The target is a bacterial MaoC-like domain-containing protein.

Target sequence (possibly a single domain): MATNAENAYEKLKATEGTDEGTGEWFEVTQDQVDQFADITHDHQFIHVDPERAQPIFGGTIAHGFLTLSMLTHLASTIRPSNAPGPLEGITMGMNYGFDKVRFVSPVKVGSKIRASSTVKSVELKGSSVEVTKTYTVEAEGSEKPALVADWITRLFFS

Starting minibinder sequence: GREEYLAMLWRDAERYFKLLEKLRAQLKNSSDPEERERLRKEIDETEDKLYSTVAAIMRVETGDTGPLF

A model of the two together, with the target as the first chain:
Amino acid sequence: MATNAENAYEKLKATEGTDEGTGEWFEVTQDQVDQFADITHDHQFIHVDPERAQPIFGGTIAHGFLTLSMLTHLASTIRPSNAPGPLEGITMGMNYGFDKVRFVSPVKVGSKIRASSTVKSVELKGSSVEVTKTYTVEAEGSEKPALVADWITRLFFS
Amino acid sequence: GREEYLAMLWRDAERYFKLLEKLRAQLKNSSDPEERERLRKEIDETEDKLYSTVAAIMRVETGDTGPLF
Repeated sequence: MATNAENAYEKLKATEGTDEGTGEWFEVTQDQVDQFADITHDHQFIHVDPERAQPIFGGTIAHGFLTLSMLTHLASTIRPSNAPGPLEGITMGMNYGFDKVRFVSPVKVGSKIRASSTVKSVELKGSSVEVTKTYTVEAEGSEKPALVADWITRLFFS
Repeated sequence: GREEYLAMLWRDAERYFKLLEKLRAQLKNSSDPEERERLRKEIDETEDKLYSTVAAIMRVETGDTGPLF
């Protein structure tokens, strides 16, 4: 008799290698960046001083870690057409970490950003399923992505 | 001195940013694949120079050696 983890693994494994689509646009504001600067103690002028940043970036830029921190929201707006449906017996999801993060290009304050994802790998590990997805965050009007990350979550089952 | 060095760094950063704006406009208006590839390469090189220059500004002003973004 298959366990809940084994059943979830089968459903999730079927999505491996697929494109999950693209989420909704989200505006990055100076107020968000200023608050992030305060809580992280990173007040470099490129983030918090629009007058000084204007001649070298056209305005202030977000902290790379702010863009990464937004990923949970950006990812939540992606609605894959091939989602496996409810997973029986799920008890917990763990933000397990990342295999890779690349901060590819700056995000200008006032820009809109969104994420796209692909399912990179799905592995059964005892009573858990480990899912790695590649996320690409893009800024509206930019050819280069803002960041690329391989995000690992672990789903636990009763 | 330090003031003159900072002034030079700021001048360089502004020059690189203006060049980037020009290159990006050229890329936007180009449909030739070979020209586009050359422009992307020049943009990448100019971005590297800009980012290095801004990092130098931050280092001189505050001693900060952290990531640019």

All structures and binding outcomes described here were computed, not measured.

The first candidate, Arg40Lys + Val54Gln, ranked far below the starting design, which remained the template. In the template's second helix, Arg40 formed a salt bridge with target Glu143, and Val54 rested against target Ile56 and Phe57. The candidate could not be placed reliably on the target, so its contacts are unknown. Lysine keeps a positive charge, whereas glutamine brings a polar amide into a hydrophobic patch. That makes Val54Gln the likelier culprit, although the edits were not separated.

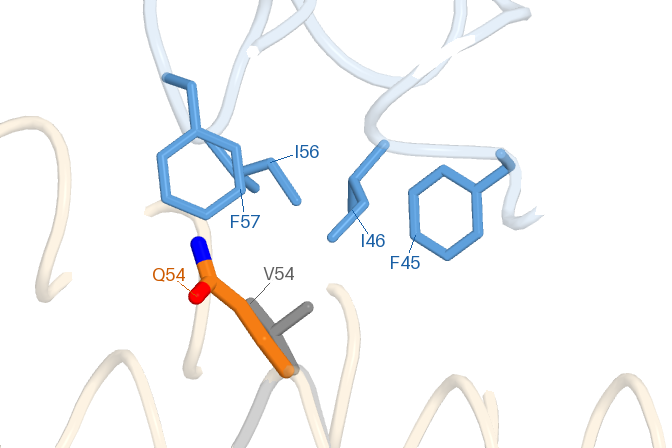
Val54Gln, overlaid on the earlier design's pose near target Phe45, Ile46, Ile56 and Phe57, with the old side chain gray, the new one orange and target residues blue. Only one of the repeated predictions is pictured each time, with dashes for its possible hydrogen bonds; the text goes by what most predictions agree on, which may be fewer bonds.

Asp64Ala left predicted binding essentially unchanged, and the template was kept. Asp64, in the binder's C-terminal loop, had lain against target Gln44 and hydrogen-bonded to it, while alanine only grazed that residue. The bond apparently added little, as is common where water can serve as an alternative partner.

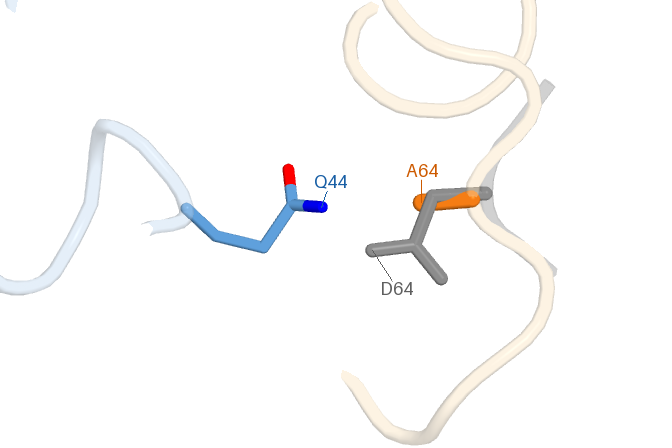
Asp64Ala beside target Gln44.

With Phe17His + Met58Ile, predicted affinity increased, and this candidate became the template. In the first helix, Phe17 had covered target Pro55, Ile56, Phe57 and Gly58. Histidine gave up Gly58 but added a hydrogen bond to the backbone of Ile56, something a phenyl ring cannot offer. In the second helix, Ile58 kept methionine's contacts with target Gln44 and Phe45 and also reached Ile46, while binder Phe69 lost touch with target Val104. The polar ring, the branched side chain or both may have improved the fit.

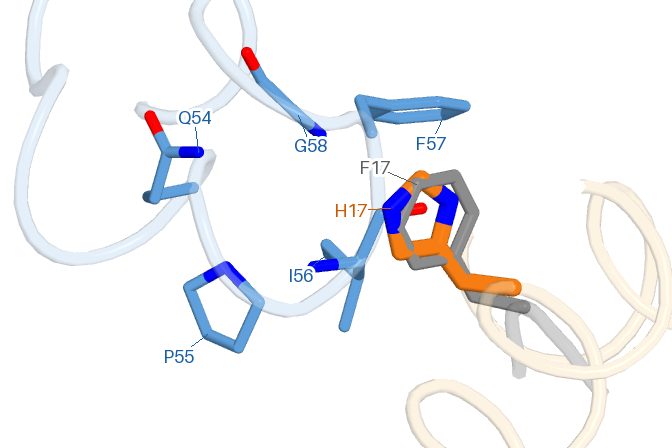
Phe17His with target Gln54, Pro55, Ile56, Phe57 and Gly58.

Arg36Ser ranked about level with the template and was not adopted. Serine, short and neutral, lost the salt bridge between this second-helix position and target Glu143. Binder Arg40 also paired with that glutamate, which may have made Arg36 dispensable.

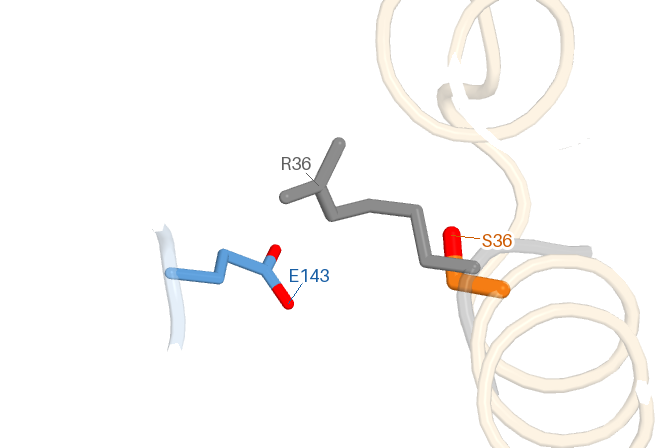
Arg36Ser near target Glu143.

Trp10Tyr + His17Gln was predicted to destabilize the complex greatly. Trp10, in the first helix, had spread across target Phe45, Arg52 and Ile56, but tyrosine offered only a hydrogen bond to Arg52. Gln17 still met target Pro55, Ile56 and Phe57, though without histidine's backbone hydrogen bond. Losing the broad indole surface plausibly mattered, but the cost cannot be divided between the edits. Neither was kept.

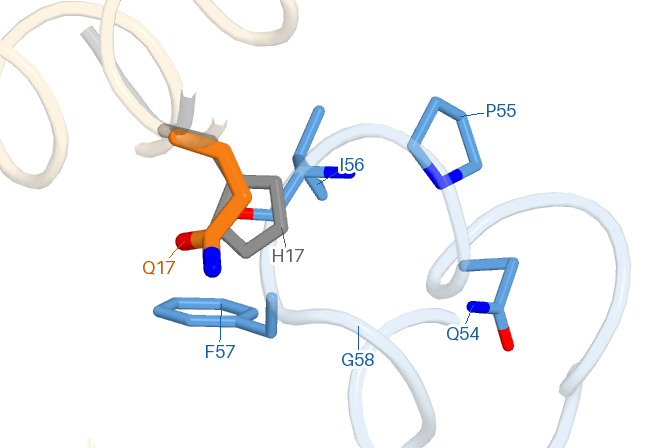
His17Gln with target Gln54, Pro55, Ile56, Phe57 and Gly58.

For Asp48Glu, predicted affinity hardly moved, so the template stood. Neither side chain at this second-helix position made lasting contact with the target, and a slightly longer acid presumably had nothing to gain or disturb.

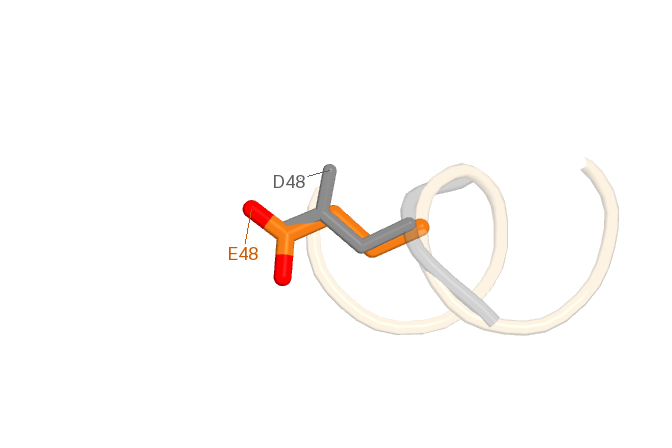
Asp48Glu, with no target residue close enough to be drawn.

Glu47Tyr scored far below the template and was set aside. Glu47, in the second helix, had formed a salt bridge with target Lys144, whereas tyrosine lay against target Pro106. Elsewhere, binder Tyr51 lost Pro106, Ile58 lost target Ile46, and Phe69 lost target Ser105. The new ring seems to have sacrificed a charge pair while displacing contacts already in place.

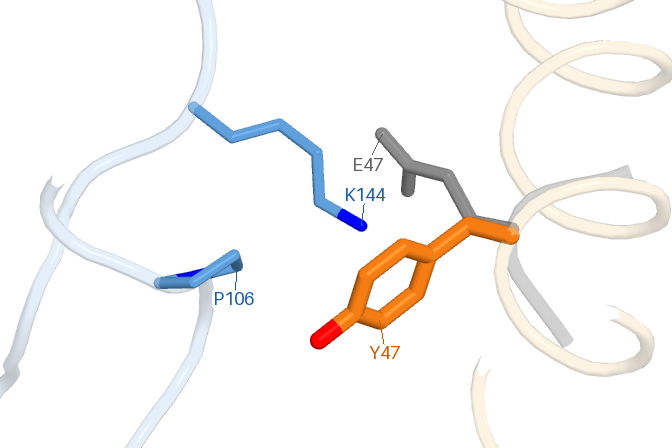
Glu47Tyr near target Pro106 and Lys144.

Predicted binding was sharply reduced by Glu47Arg + Glu61Val, which was also dropped. These second-helix glutamates had paired with target Lys144 and Arg52, respectively. No dependable binding arrangement emerged for the candidate, so any explanation rests on the template. There, arginine would bring positive charge toward Lys144, and valine would deprive Arg52 of its acidic partner.

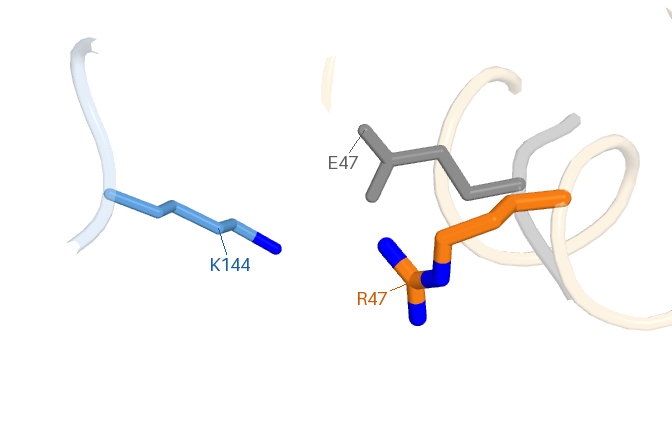
Glu47Arg near target Lys144.

Val54Ile made little difference to predicted affinity, and valine stayed. Isoleucine met the same target residues, Ile56 and Phe57, although binder Leu50 lost Phe57 and His17 lost its backbone hydrogen bond. The site evidently tolerated a slightly larger hydrophobic side chain. The result also cautions against treating the His17 bond as indispensable.

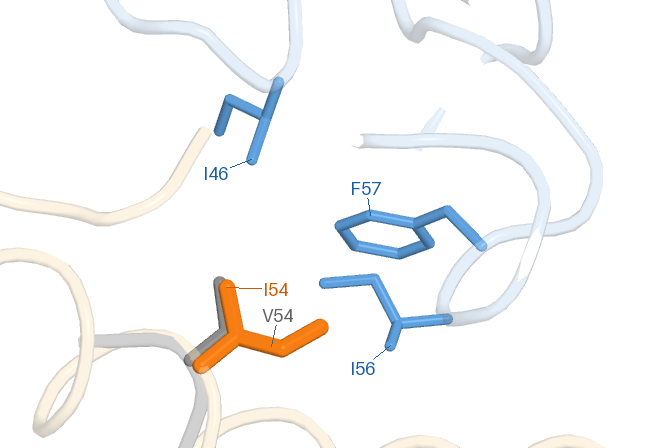
Val54Ile among target Ile46, Ile56 and Phe57.

Ala13Val + Tyr51Phe ranked much lower than the template and was discarded. In the first helix, Ala13 had touched target Ile56, and valine reached Pro55 as well. In the second, Phe51 preserved tyrosine's contacts with target Phe57 and Pro106. Binder Leu50 gained Ile56, but the first helix suffered: Trp10 lost target Arg52, Glu14 lost Pro55, and His17 lost its hydrogen bond. The bulkier valine may have wedged that helix out of position, though a role for the missing tyrosine hydroxyl cannot be excluded.

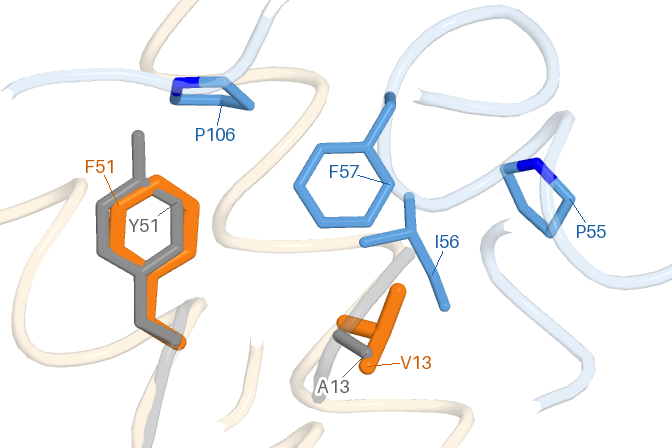
Ala13Val + Tyr51Phe with target Pro55, Ile56, Phe57 and Pro106.

Glu61Lys decreased predicted affinity, leaving the template in place. The salt bridge with target Arg52 gave way to positive charges sitting close together, and binder His17 again lost its hydrogen bond. As a lone edit, this pointed more directly to a preference for an acid opposite Arg52.

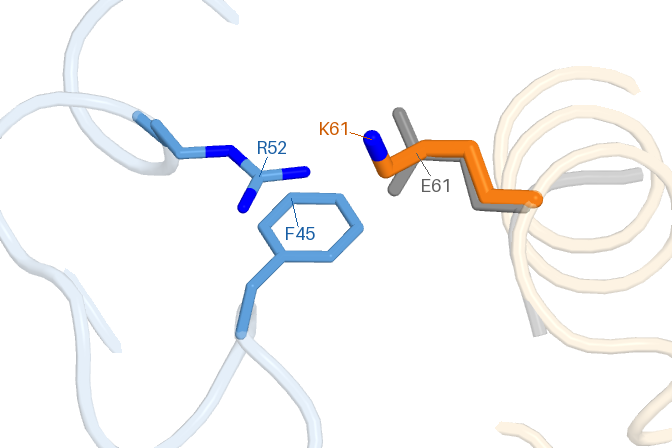
Glu61Lys near target Phe45 and Arg52.

Glu47Val scored below the template and was not retained. Valine lost the salt bridge with target Lys144 and found no steady replacement. The His17 hydrogen bond also disappeared, as did the contacts of binder Val54 with target Ile56 and binder Ile58 with target Ile46. Tyrosine, arginine (in a paired edit) and now valine had all accompanied lower rankings here, suggesting that the negative charge helped hold the binder in position.

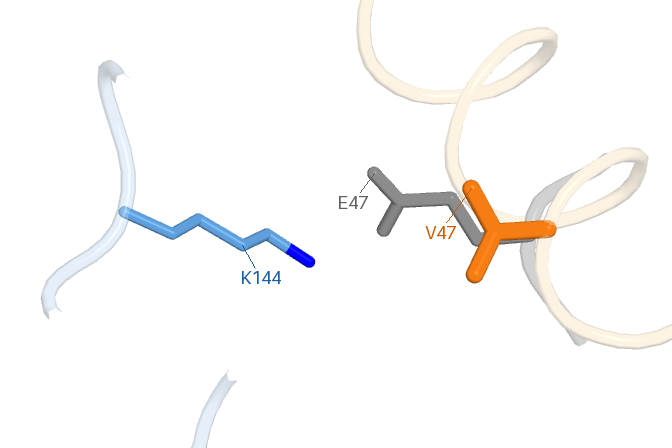
Glu47Val near target Lys144.

Phe69Thr was predicted to stabilize the complex and became the new template. At the binder's C-terminus, phenylalanine had lain against target Ile61, Phe103, Ser105 and Pro106. Threonine instead nestled against target Asp42 and Gln44, hydrogen-bonded to both and to His47, and made a backbone hydrogen bond to Gln44. The main-chain bond with target Gly64 persisted.

Other contacts shifted too. Binder Val54 traded target Ile56 for Phe45, Ile58 lost target Ile46, and the hydrogen bond to target Gln44 from binder Asp64 vanished as one from the Pro67 backbone returned. A small hydroxyl-bearing residue, able to donate and accept hydrogen bonds, probably anchored the tail in this polar site better than the ring had on the neighboring surface.

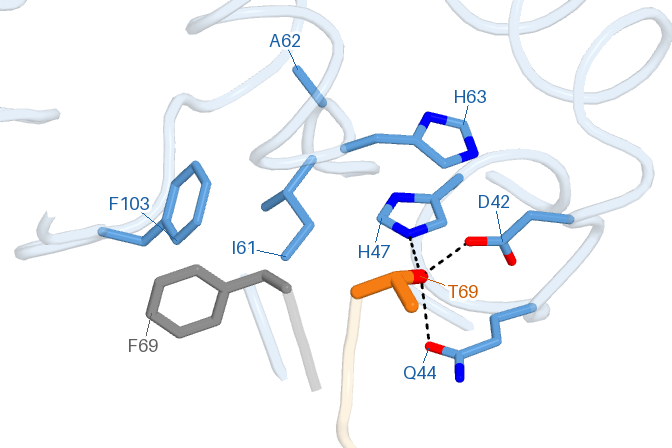
Phe69Thr with target Asp42, Gln44, His47, Ile61, Ala62, His63 and Phe103.

Predicted affinity fell steeply with Glu14Tyr + His17Leu, and neither edit was carried forward. Tyr14, in the first helix, touched target Pro55 just as glutamate had. Leu17 kept target Pro55 and Ile56 but lost Phe57 and the backbone hydrogen bond. Binder Trp10 also lost target Arg52, Ala13 lost Ile56, and Leu50 lost Phe57. Gains by binder Leu50 and Val54 at Ile56, and a restored bond from binder Asp64 to target Gln44, did not compensate. A flat ring may suit position 17 better than leucine or glutamine, but neither replacement was tested alone.

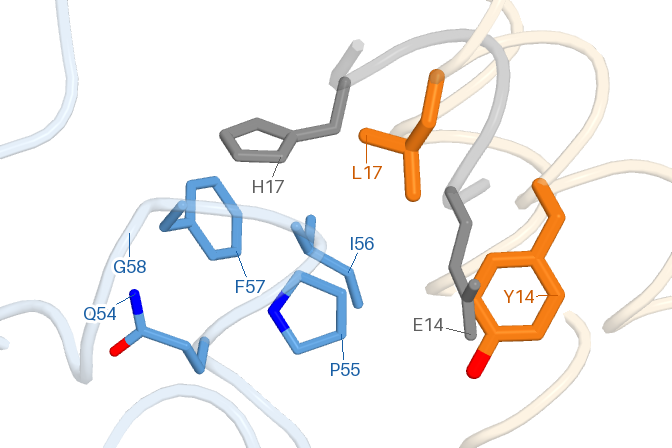
Glu14Tyr + His17Leu with target Gln54, Pro55, Ile56, Phe57 and Gly58.

Trp10Glu + Asp44Ile ranked lower, so the template held. Glu10 formed a salt bridge with target Arg52 but surrendered tryptophan's packing against Phe45, Arg52 and Ile56. In the second helix, Ile44 lost aspartate's salt bridge with target Lys144 and made no persistent contact. Binder Arg36 and Arg40 both parted from target Glu143, and Leu68 from target Ile46. The new charge pair apparently could not offset these combined losses.

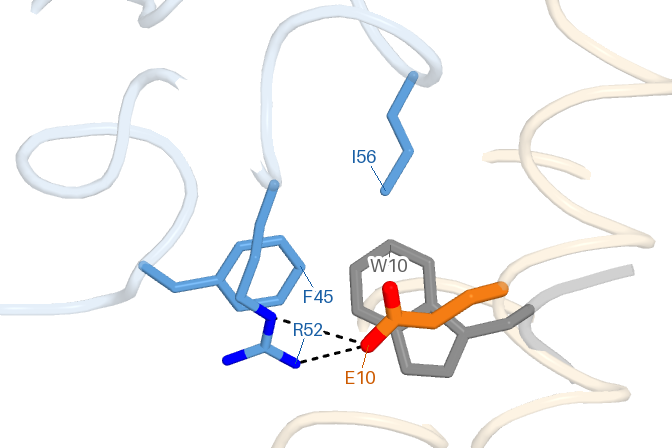
Trp10Glu near target Phe45, Arg52 and Ile56.

Ile57Thr reduced predicted binding and was rejected. Ile57, in the second helix, had pressed against target Phe45, whereas threonine lost that contact and only brushed target Arg52. Both side chains are β-branched, so the smaller, more polar surface of threonine was the likely problem beside an aromatic ring.

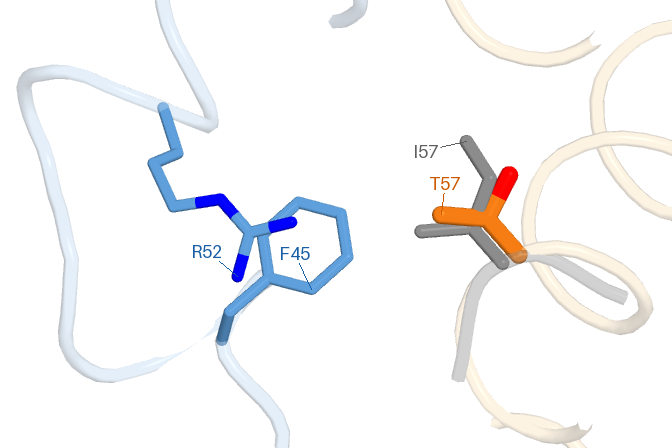
Ile57Thr near target Phe45 and Arg52.

With Glu14Gln, predicted binding stayed about the same, as did the template. Both side chains lay against target Pro55, suggesting that this contact depended on their similar shape more than on charge.

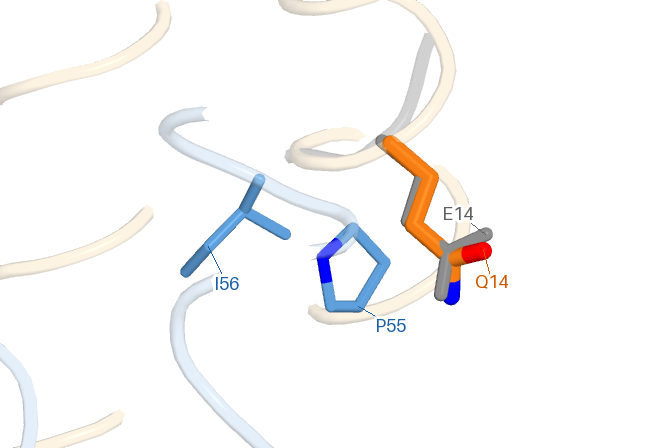
Glu14Gln beside target Pro55 and Ile56.

The best design overall carried Phe17His + Met58Ile + Phe69Thr. It ranked far above the starting design, and its interface was predicted with confidence.

Final minibinder sequence: GREEYLAMLWRDAERYHKLLEKLRAQLKNSSDPEERERLRKEIDETEDKLYSTVAAIIRVETGDTGPLT

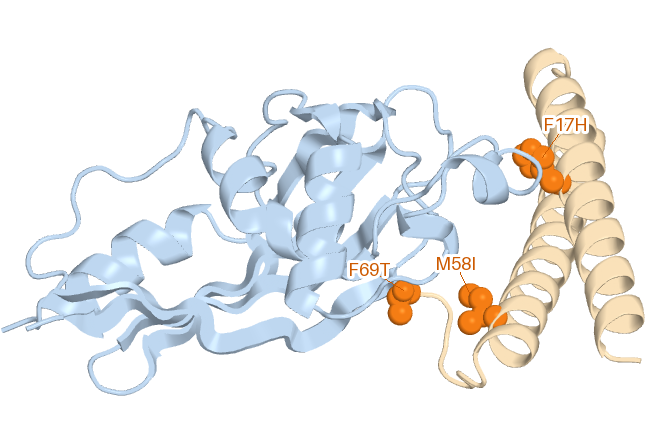
The whole final complex, with the target pale blue, the binder pale orange and the side chains that differ from the start as orange spheres.

The predictions favor a binder that covers target Phe45, Ile56 and Phe57 with well-fitted hydrophobic side chains: a broad ring such as Trp10, isoleucine at 57, and valine or isoleucine at 54, supported by Leu50 and Tyr51. They also favor histidine at 17 together with isoleucine at 58, and probably a small residue at 13, though these preferences come from paired edits. Around that core, acids at binder positions 47 and 61 suit target Lys144 and Arg52. At the C-terminus, a small hydrogen-bonding residue such as Thr69 suits target Asp42, Gln44 and His47. Binder positions 14, 36, 48 and 64 each tolerated the lone edit tried there.

The changes to avoid, by these predictions, are polar side chains in the hydrophobic core, loss of the acid facing target Lys144, positive charge beside target Arg52, and extra bulk that gains a local contact while unseating its neighbors.